# A minibinder on the strand and helix of ribosomal protein uS7

The starting design, a 69-residue minibinder, lays its first strand alongside a strand of bacterial uS7, a protein of the small ribosomal subunit. The face of its sheet covers a helix near the target's C-terminus.

Target sequence: MSTTANAPKPKSNYKLGVYEEKFINYLMKQGKKTIARQIFTDTLDLIKERKKGADPLEVFKAAIEHAKPAIEVRPKRVGGAMYQVPRDVPPARQLMLAYRWILEAARHKKGSPMYKKLCDELMQASDNTGAAVKKKEDTHKMAQANKAFAHLARY

Starting design: DKKLEKAIKKARKGIKKELKKYKAPILFLAFLIPNDPRILLAVVRRYEDGSYSIKWYLQDENGKVKRVQ

Here is the predicted structure of the unmutated complex.
């Protein structure tokens, strides 16, 4: 960030789009958006430093795409039994879940400032690994179990 | 299999919660096993005397299901 002597509020060195701005809203705590924006900018700077030659915004976008679930389960009573039934996840909810899972995963890491924890998680998710992607995979595995229950219900 | 035993112990606590939450005579529940591609399945039957029984199954990564006791 480069500023003059009479600088307004800080701006990032990156051209942030709608997805990044929405992510910052989820990152924000207690209405402190300037702090959340700085954490996100520091995160992008660290991604760029650790993954030379990569566009950190493309790393972010890949992380989100890998963490989006297509399907999840909801409890439902059918006849005399209680099942976990698979349901398609609408696109807006897919994005919300990916954001929340990435942030939850980052916040649960220890021993580092938030921008470093978020960098670690975003880089892992962009490589289709890490806790947020595992949550997506686990969610899909739970949806797969419904087929087995139909068979088991006969006994 | 120490991983499976821990998963079953945790799943029993989850089953007790679901039995209080839902009044169905049969519950079909799935549980993840930490660091394991298999899924622990439970078929829980509630009886009139307030007791319940659990049949345990494992679903492998290919979707094949086997009874576990």
């Amino acid at each position: 960030m480069s500023t003059t002597a009479n600088a307004p509020k800080p701006k990032s060195n990156y051209k942030l789009g709608v997805y990044e701005e929405k992510f910052i809203n989820y990152l924000m705590k207690q209405g402190k958006k300037t702090i959340a924006r700085q954490i996100f900018t520091d995160t992008l700077d660290l991604i760029k430093e650790r993954k030379k030659g990569a566009d950190p915004l493309e790393v972010f976008k890949a992380a989100i795409e890998h963490a989006k679930p297509a399907i999840e389960v909801r409890p439902k009573r059918v006849g005399g039994a209680m099942y976990q039934v698979p349901r398609d996840v609408p696109p807006a909810r897919q994005l919300m879940l990916a954001y929340r899972w990435i942030l939850e995963a980052a916040r649960h890491k220890k021993g580092s400032p938030m921008y470093k924890k978020l960098c670690d998680e975003l880089m892992q998710a962009s490589d289709n690994t890490g806790a947020a992607v595992k949550k997506k995979e686990d969610t899909h595995k739970m949806a797969q179990a419904n087929k087995a229950f139909a068979h088991l219900a006969r006994y | 299999d120490k991983k499976l035993e821990k998963a079953i112990k945790k799943a029993r606590k989850g089953i007790k919660k679901e039995l209080k939450k839902y009044k169905a005579p049969i519950l079909f529940l799935a549980f993840l096993i930490p660091n394991d591609p298999r899924i622990l399945l439970a078929v829980v039957r509630r009886y009139e005397d307030g007791s319940y029984s659990i049949k345990w199954y494992l679903q492998d990564e290919n979707g094949k299901v086997k009874r576990v006791q």

Binder Ile26 and Phe28 form backbone hydrogen bonds with target Met82, while binder Leu32, Ile39, Leu41, Val43 and Tyr57 line the helix. All structures and binding outcomes here are computed, not measured. Each step makes substitutions in the template, the best design so far, and is compared with it. Substitutions always refer to the binder.

## The first strand and its approach loop

Q: Tyr22 rests on target Pro75 and Met82, and Pro25 on target Gly80. What do p.Tyr22Trp and p.Pro25Ala do?

A: They are predicted to impair binding, and the template stays. The variant has no reliable pose, so contacts cannot explain the loss.

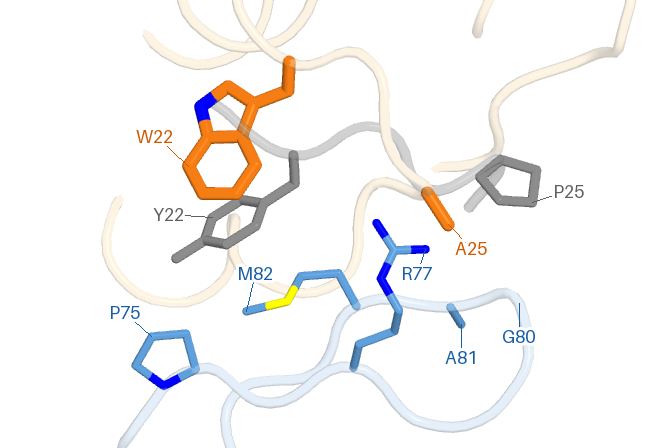
p.Tyr22Trp and p.Pro25Ala overlaid on the earlier pose near target Pro75, Gly80 and Met82, with old side chains gray, new ones orange and target residues blue. Only one of the repeated predictions is pictured each time, with dashes for its possible hydrogen bonds; the text goes by what most predictions agree on, which may be fewer bonds.

Q: Ile26 touches target Ala81, and Phe28 reaches target Ala81, Tyr83, Phe149, Leu152 and Ala153. How do p.Ile26Gln and p.Phe28Lys fare?

A: Computed binding goes down, and the pair is dropped. Its placement is uncertain, but polar side chains probably suit this greasy patch poorly.

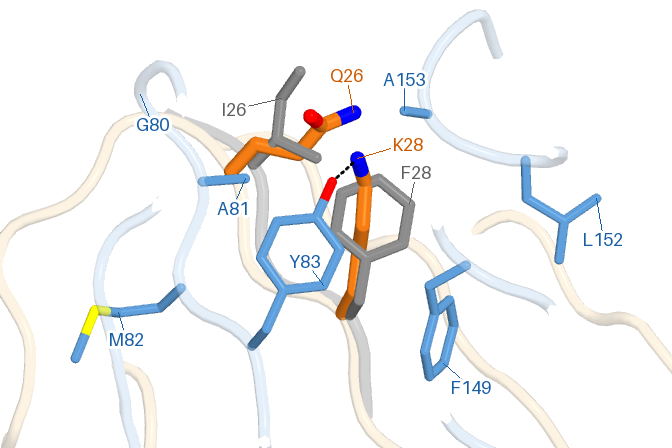
p.Ile26Gln and p.Phe28Lys near target Ala81, Tyr83 and Phe149.

Q: Lys23 grazes target Arg77, and Leu41 lies against target Phe149. What follows from p.Lys23Trp and p.Leu41Met?

A: The variant is predicted to bind far more weakly and is set aside. Without a dependable model of the complex, neither substitution can be singled out.

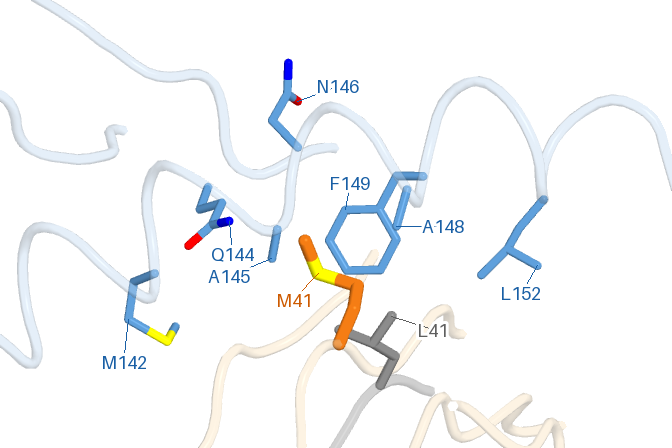
p.Leu41Met overlaid on the earlier pose near target Ala145, Phe149 and Leu152.

Q: What if p.Tyr22Arg replaces the ring on target Pro75 and Met82, and p.Lys23Arg the lysine that brushes target Arg77?

A: This is expected to reduce affinity, so the template stands. No clear pose emerges, though extra positive charge near Arg77 could be unfavorable.

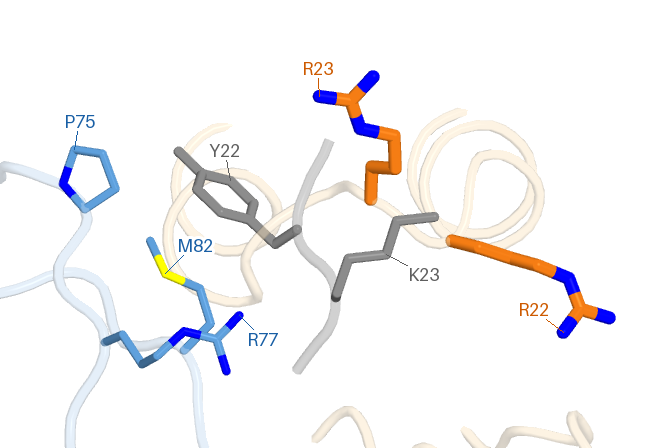
p.Tyr22Arg and p.Lys23Arg overlaid on the earlier pose near target Pro75, Arg77 and Met82.

Q: Ile26 and Phe28 flank target Ala81 and pair with target Met82. How do p.Ile26Ser and p.Phe28Met affect binding?

A: Computed binding falls, and neither is kept. The geometry is unresolved; serine may offer too little nonpolar surface and too little support for a strand.

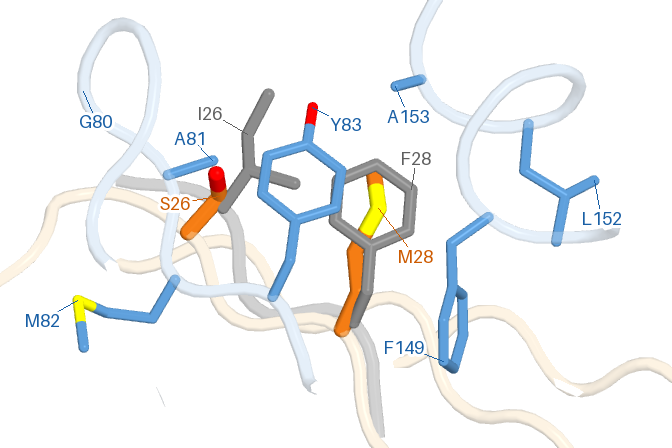
p.Ile26Ser and p.Phe28Met near target Ala81, Met82 and Phe149.

Q: Phe28 spans the target's strand and helix, while Leu29 only skims target Gln84 and Phe149. What about p.Phe28Ile with p.Leu29Phe?

A: The pair is predicted to impair binding severely and is discarded. It cannot be placed with confidence, although moving the ring along the strand may spoil the fit.

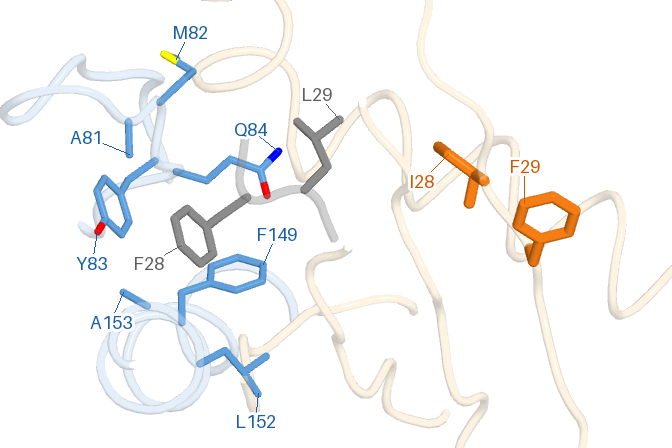
p.Phe28Ile and p.Leu29Phe overlaid on the earlier pose near target Tyr83, Gln84 and Phe149.

## The sheet face and the neighboring loops

Q: Ile39 sits on target Lys141, and Leu41 on target Phe149. What comes of p.Ile39Phe and p.Leu41Ile?

A: Weaker binding is predicted, leaving the template unchanged. The pose is doubtful, but both remain hydrophobic, so shape may matter here.

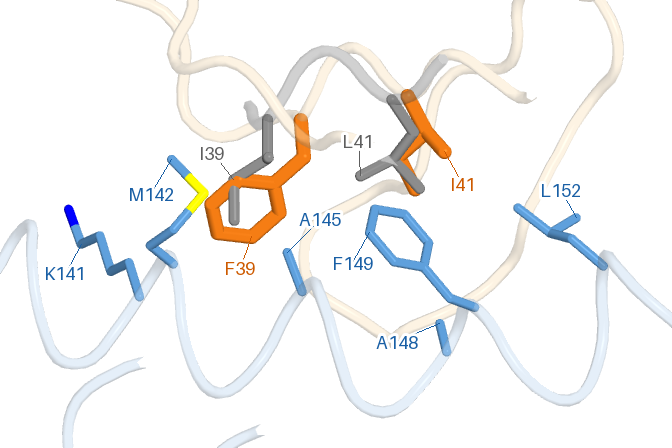
p.Ile39Phe and p.Leu41Ile near target Lys141, Ala145 and Phe149.

Q: Tyr22 covers target Pro75 and Met82, with Lys23 at the fringe of target Arg77. How do p.Tyr22Phe and p.Lys23Met perform?

A: They are expected to reduce affinity and are not retained. A hydroxyl and a charge are gone, but no trustworthy structure shows which matters.

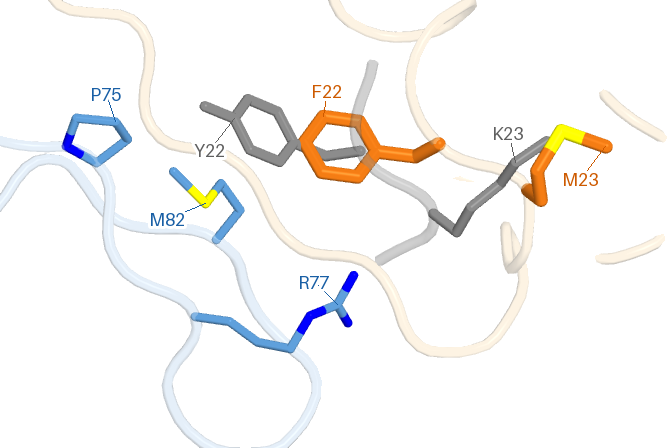
p.Tyr22Phe and p.Lys23Met overlaid on the earlier pose near target Pro75, Arg77 and Met82.

Q: Ala24 touches target Ala81, and Gln59 scarcely reaches target Gln144, Ala145 and Ala148. What do p.Ala24Ser and p.Gln59Tyr bring?

A: They are predicted to improve binding, and the variant becomes the template. Ser24 stays on Ala81, while Tyr59 settles onto all the helix residues that glutamine only approached. Small alanines leave room for a flat ring, which plausibly explains the gain, though the substitutions are not separated.

Elsewhere, binder Ile39 gains target Met142 and binder Val43 gains target Phe149. Binder Phe28 loses target Leu152, and binder Ala30 loses target Phe149 and its hydrogen bond to target Gln84.

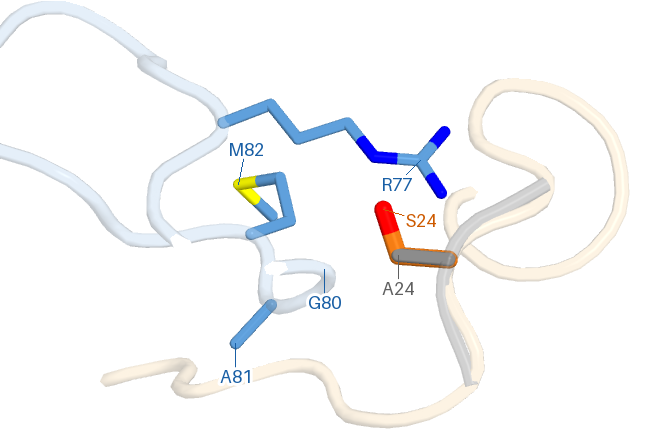
p.Ala24Ser near target Gly80, Ala81 and Met82.

Q: Pro25 lies on target Gly80, and Phe28 on target Ala81, Tyr83, Phe149 and Ala153. What happens with p.Pro25Glu and p.Phe28Met?

A: Computed binding goes up sharply, and both join the template. Binder Glu25 and Ile26 now make backbone hydrogen bonds with Gly80. Met28 keeps the pairing with target Met82 and packs against Tyr83, Phe149 and Ala153.

Removing proline frees a backbone NH and loosens the loop, which may let the pairing extend. Yet Ala25 and Met28 each appeared earlier in pairs with weaker predicted binding, so context seems to matter, and neither substitution earns sole credit.

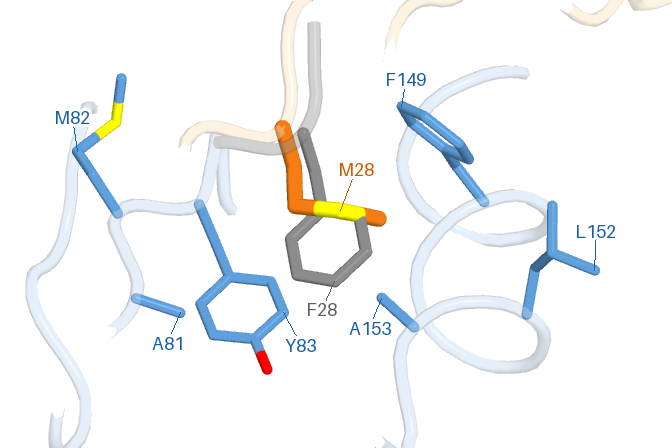
p.Phe28Met near target Tyr83, Phe149 and Ala153.

Q: Ser24 contacts target Ala81, and Ile39 lies along target Lys141, Met142 and Ala145. What is the effect of p.Ser24Glu and p.Ile39Gln?

A: The variant is predicted to bind much more weakly, so the template holds. Glu24 forms a salt bridge with target Arg77 and packs along target Gly80 to Met82. Gln39 hydrogen-bonds to the Lys141 backbone but leaves Met142. Losing that hydrophobic contact may outweigh the new polar ones.

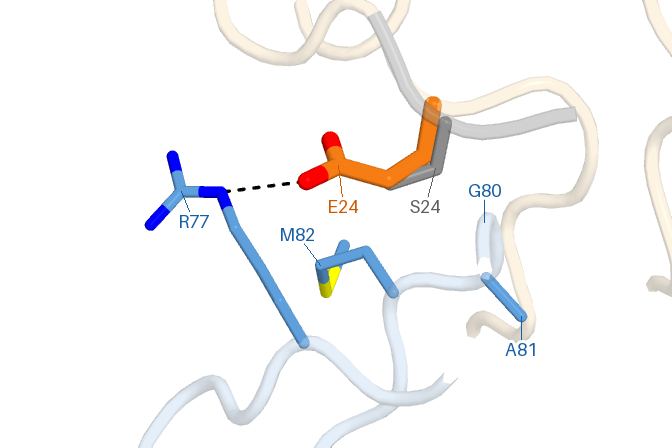
p.Ser24Glu near target Arg77, Gly80, Ala81 and Met82.

Q: Ala30 meets target Met142, and Tyr59 covers target Gln144, Ala145 and Ala148. Where do p.Ala30Val and p.Tyr59Phe lead?

A: A large drop in affinity is expected, and both are rejected. With no credible pose, crowding by valine and loss of the tyrosine hydroxyl both remain possible causes.

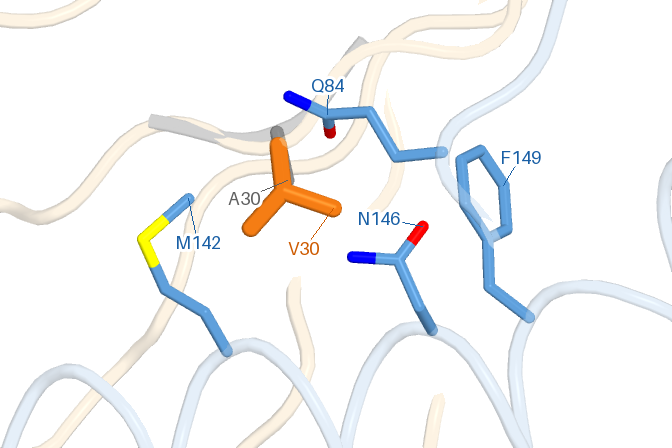
p.Ala30Val near target Gln84, Met142 and Phe149.

Q: Ile26 pairs with target Gly80 and Met82 and touches target Ala81, while Asp36 now only grazes target Lys141. What do p.Ile26Met and p.Asp36Tyr change?

A: Computed binding drops steeply, and the template is kept. The binder's position is unclear. Losing a strand-favoring branched residue, or a negative charge near Lys141, could contribute.

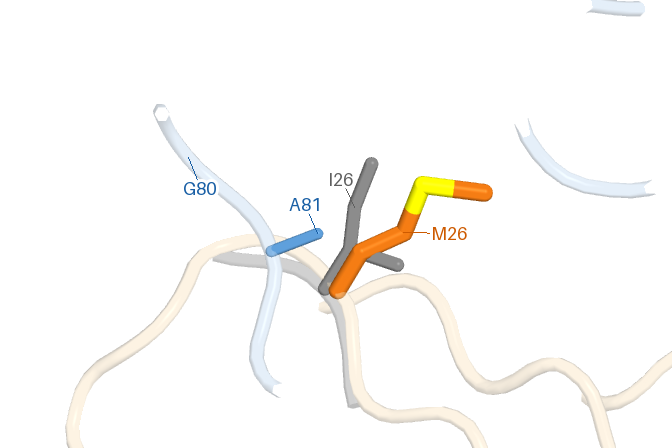
p.Ile26Met near target Gly80 and Ala81.

## The helix, its tail and the strand edge

Q: Ser24 rests on target Ala81, and Val43 on target Phe149. How does p.Ser24Glu fare alongside p.Val43Lys?

A: This design is predicted to bind more tightly and takes over as the template. Glu24 again bridges to target Arg77. Lys43 hydrogen-bonds to the backbone of target Leu152, Ala153 and Tyr155, and binder Tyr57 picks up Phe149.

Carbonyls exposed at a helix's end likely welcome lysine's positive tip. Since Glu24 appears here on the same template as before, the earlier predicted loss points toward Gln39.

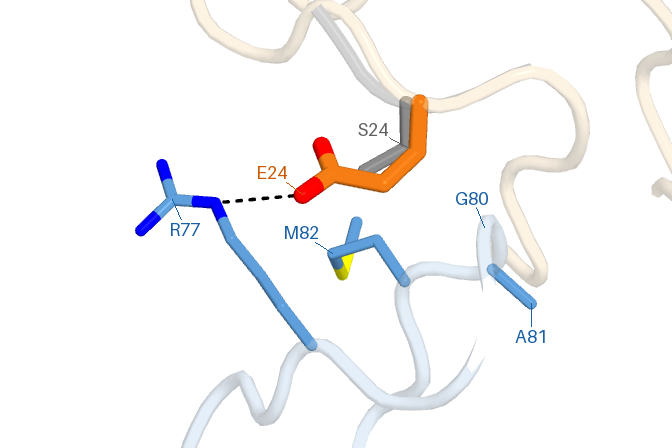
p.Ser24Glu near target Arg77, Gly80, Ala81 and Met82.

Q: Lys43 bonds to the target's tail, and Tyr59 lies over target Gln144, Ala145 and Ala148. What results from p.Lys43Tyr and p.Tyr59Met?

A: They are predicted to impair binding greatly and are not adopted. Tyr43 merely brushes target Leu152, and Met59 retains only Ala145. Binder Ile39 also loses target Met142, and binder Tyr57 loses target Phe149. Restored hydrogen bonds from binder Ala30 to target Gln84 and binder Asp36 to target Lys141 apparently cannot make up for the looser hold on the helix.

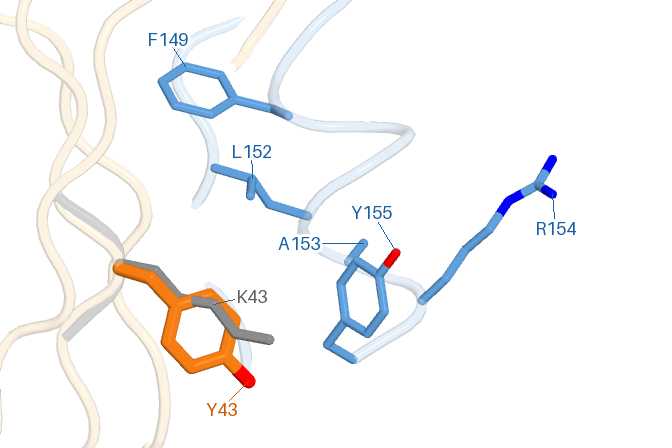
p.Lys43Tyr near target Leu152, Ala153 and Tyr155.

Q: Glu24 pairs its charge with target Arg77, and Lys43 bonds to target Leu152, Ala153 and Tyr155. What do p.Glu24Gln and p.Lys43Arg do?

A: Computed binding is essentially unchanged, and the template remains. Gln24 keeps the packing without the salt bridge. Arg43 bonds to the backbone of Leu152 and Ala153 and leans on Tyr155. The salt bridge may thus be dispensable, unless arginine offsets its loss.

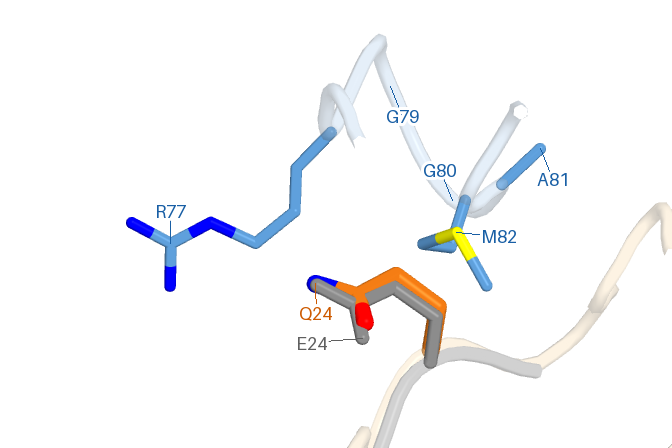
p.Glu24Gln near target Arg77, Gly80, Ala81 and Met82.

Q: Leu27 packs against target Met82, and Ile39 against target Lys141, Met142 and Ala145. How do p.Leu27Met and p.Ile39Arg turn out?

A: They are expected to reduce affinity substantially and are left out. No firm pose is found, though arginine would put a positive charge beside Lys141 in place of hydrophobic packing.

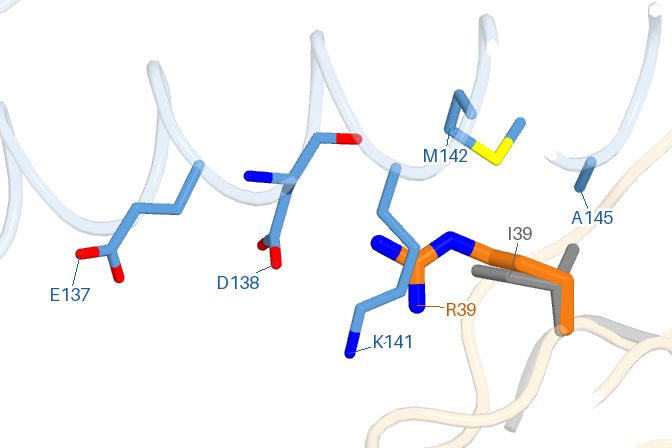
p.Ile39Arg overlaid on the earlier pose near target Lys141, Met142 and Ala145.

## The whole interface

The best design comes from step 14 and differs from the start by p.Ala24Glu, p.Pro25Glu, p.Phe28Met, p.Val43Lys and p.Gln59Tyr. It is predicted to bind far more tightly than the starting design, with a confidently modeled interface.

Final design: DKKLEKAIKKARKGIKKELKKYKEEILMLAFLIPNDPRILLAKVRRYEDGSYSIKWYLYDENGKVKRVQ

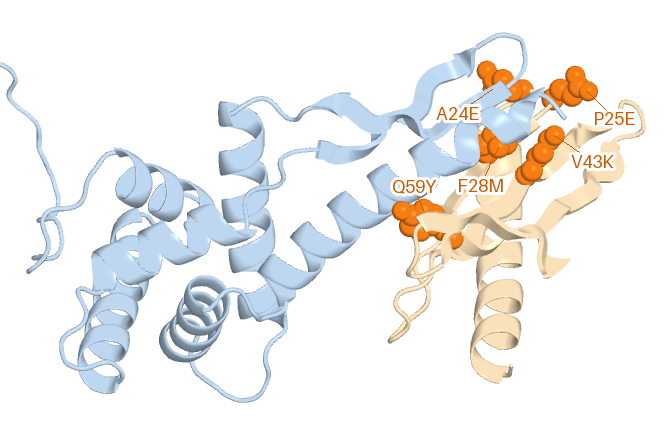
The final complex, with the target pale blue, the binder pale orange and side chains that differ from the start as orange spheres.

Because substitutions come in pairs, preferences at single positions are inferences. Along the target's strand, the predictions favor backbone pairing from binder positions 25, 26 and 28 to target Gly80 and Met82, with glutamate over proline at 25 when methionine occupies 28. That methionine supplies nonpolar packing against target Tyr83, Phe149 and Ala153. They also favor keeping binder Tyr22, Lys23, Ile26 and Leu27, with glutamate or glutamine at 24 beside target Arg77.

On the helix, the predictions favor a small binder Ala30, aliphatic Ile39 and Leu41, and tyrosine at 59 over target Ala145 and Ala148. At binder position 43, they favor lysine or arginine, long donors that reach the backbone of the target's tail. They weigh against polar residues at binder positions 26 and 39, lysine at 28, and trading new hydrogen bonds for the packing on target Met142 and Phe149.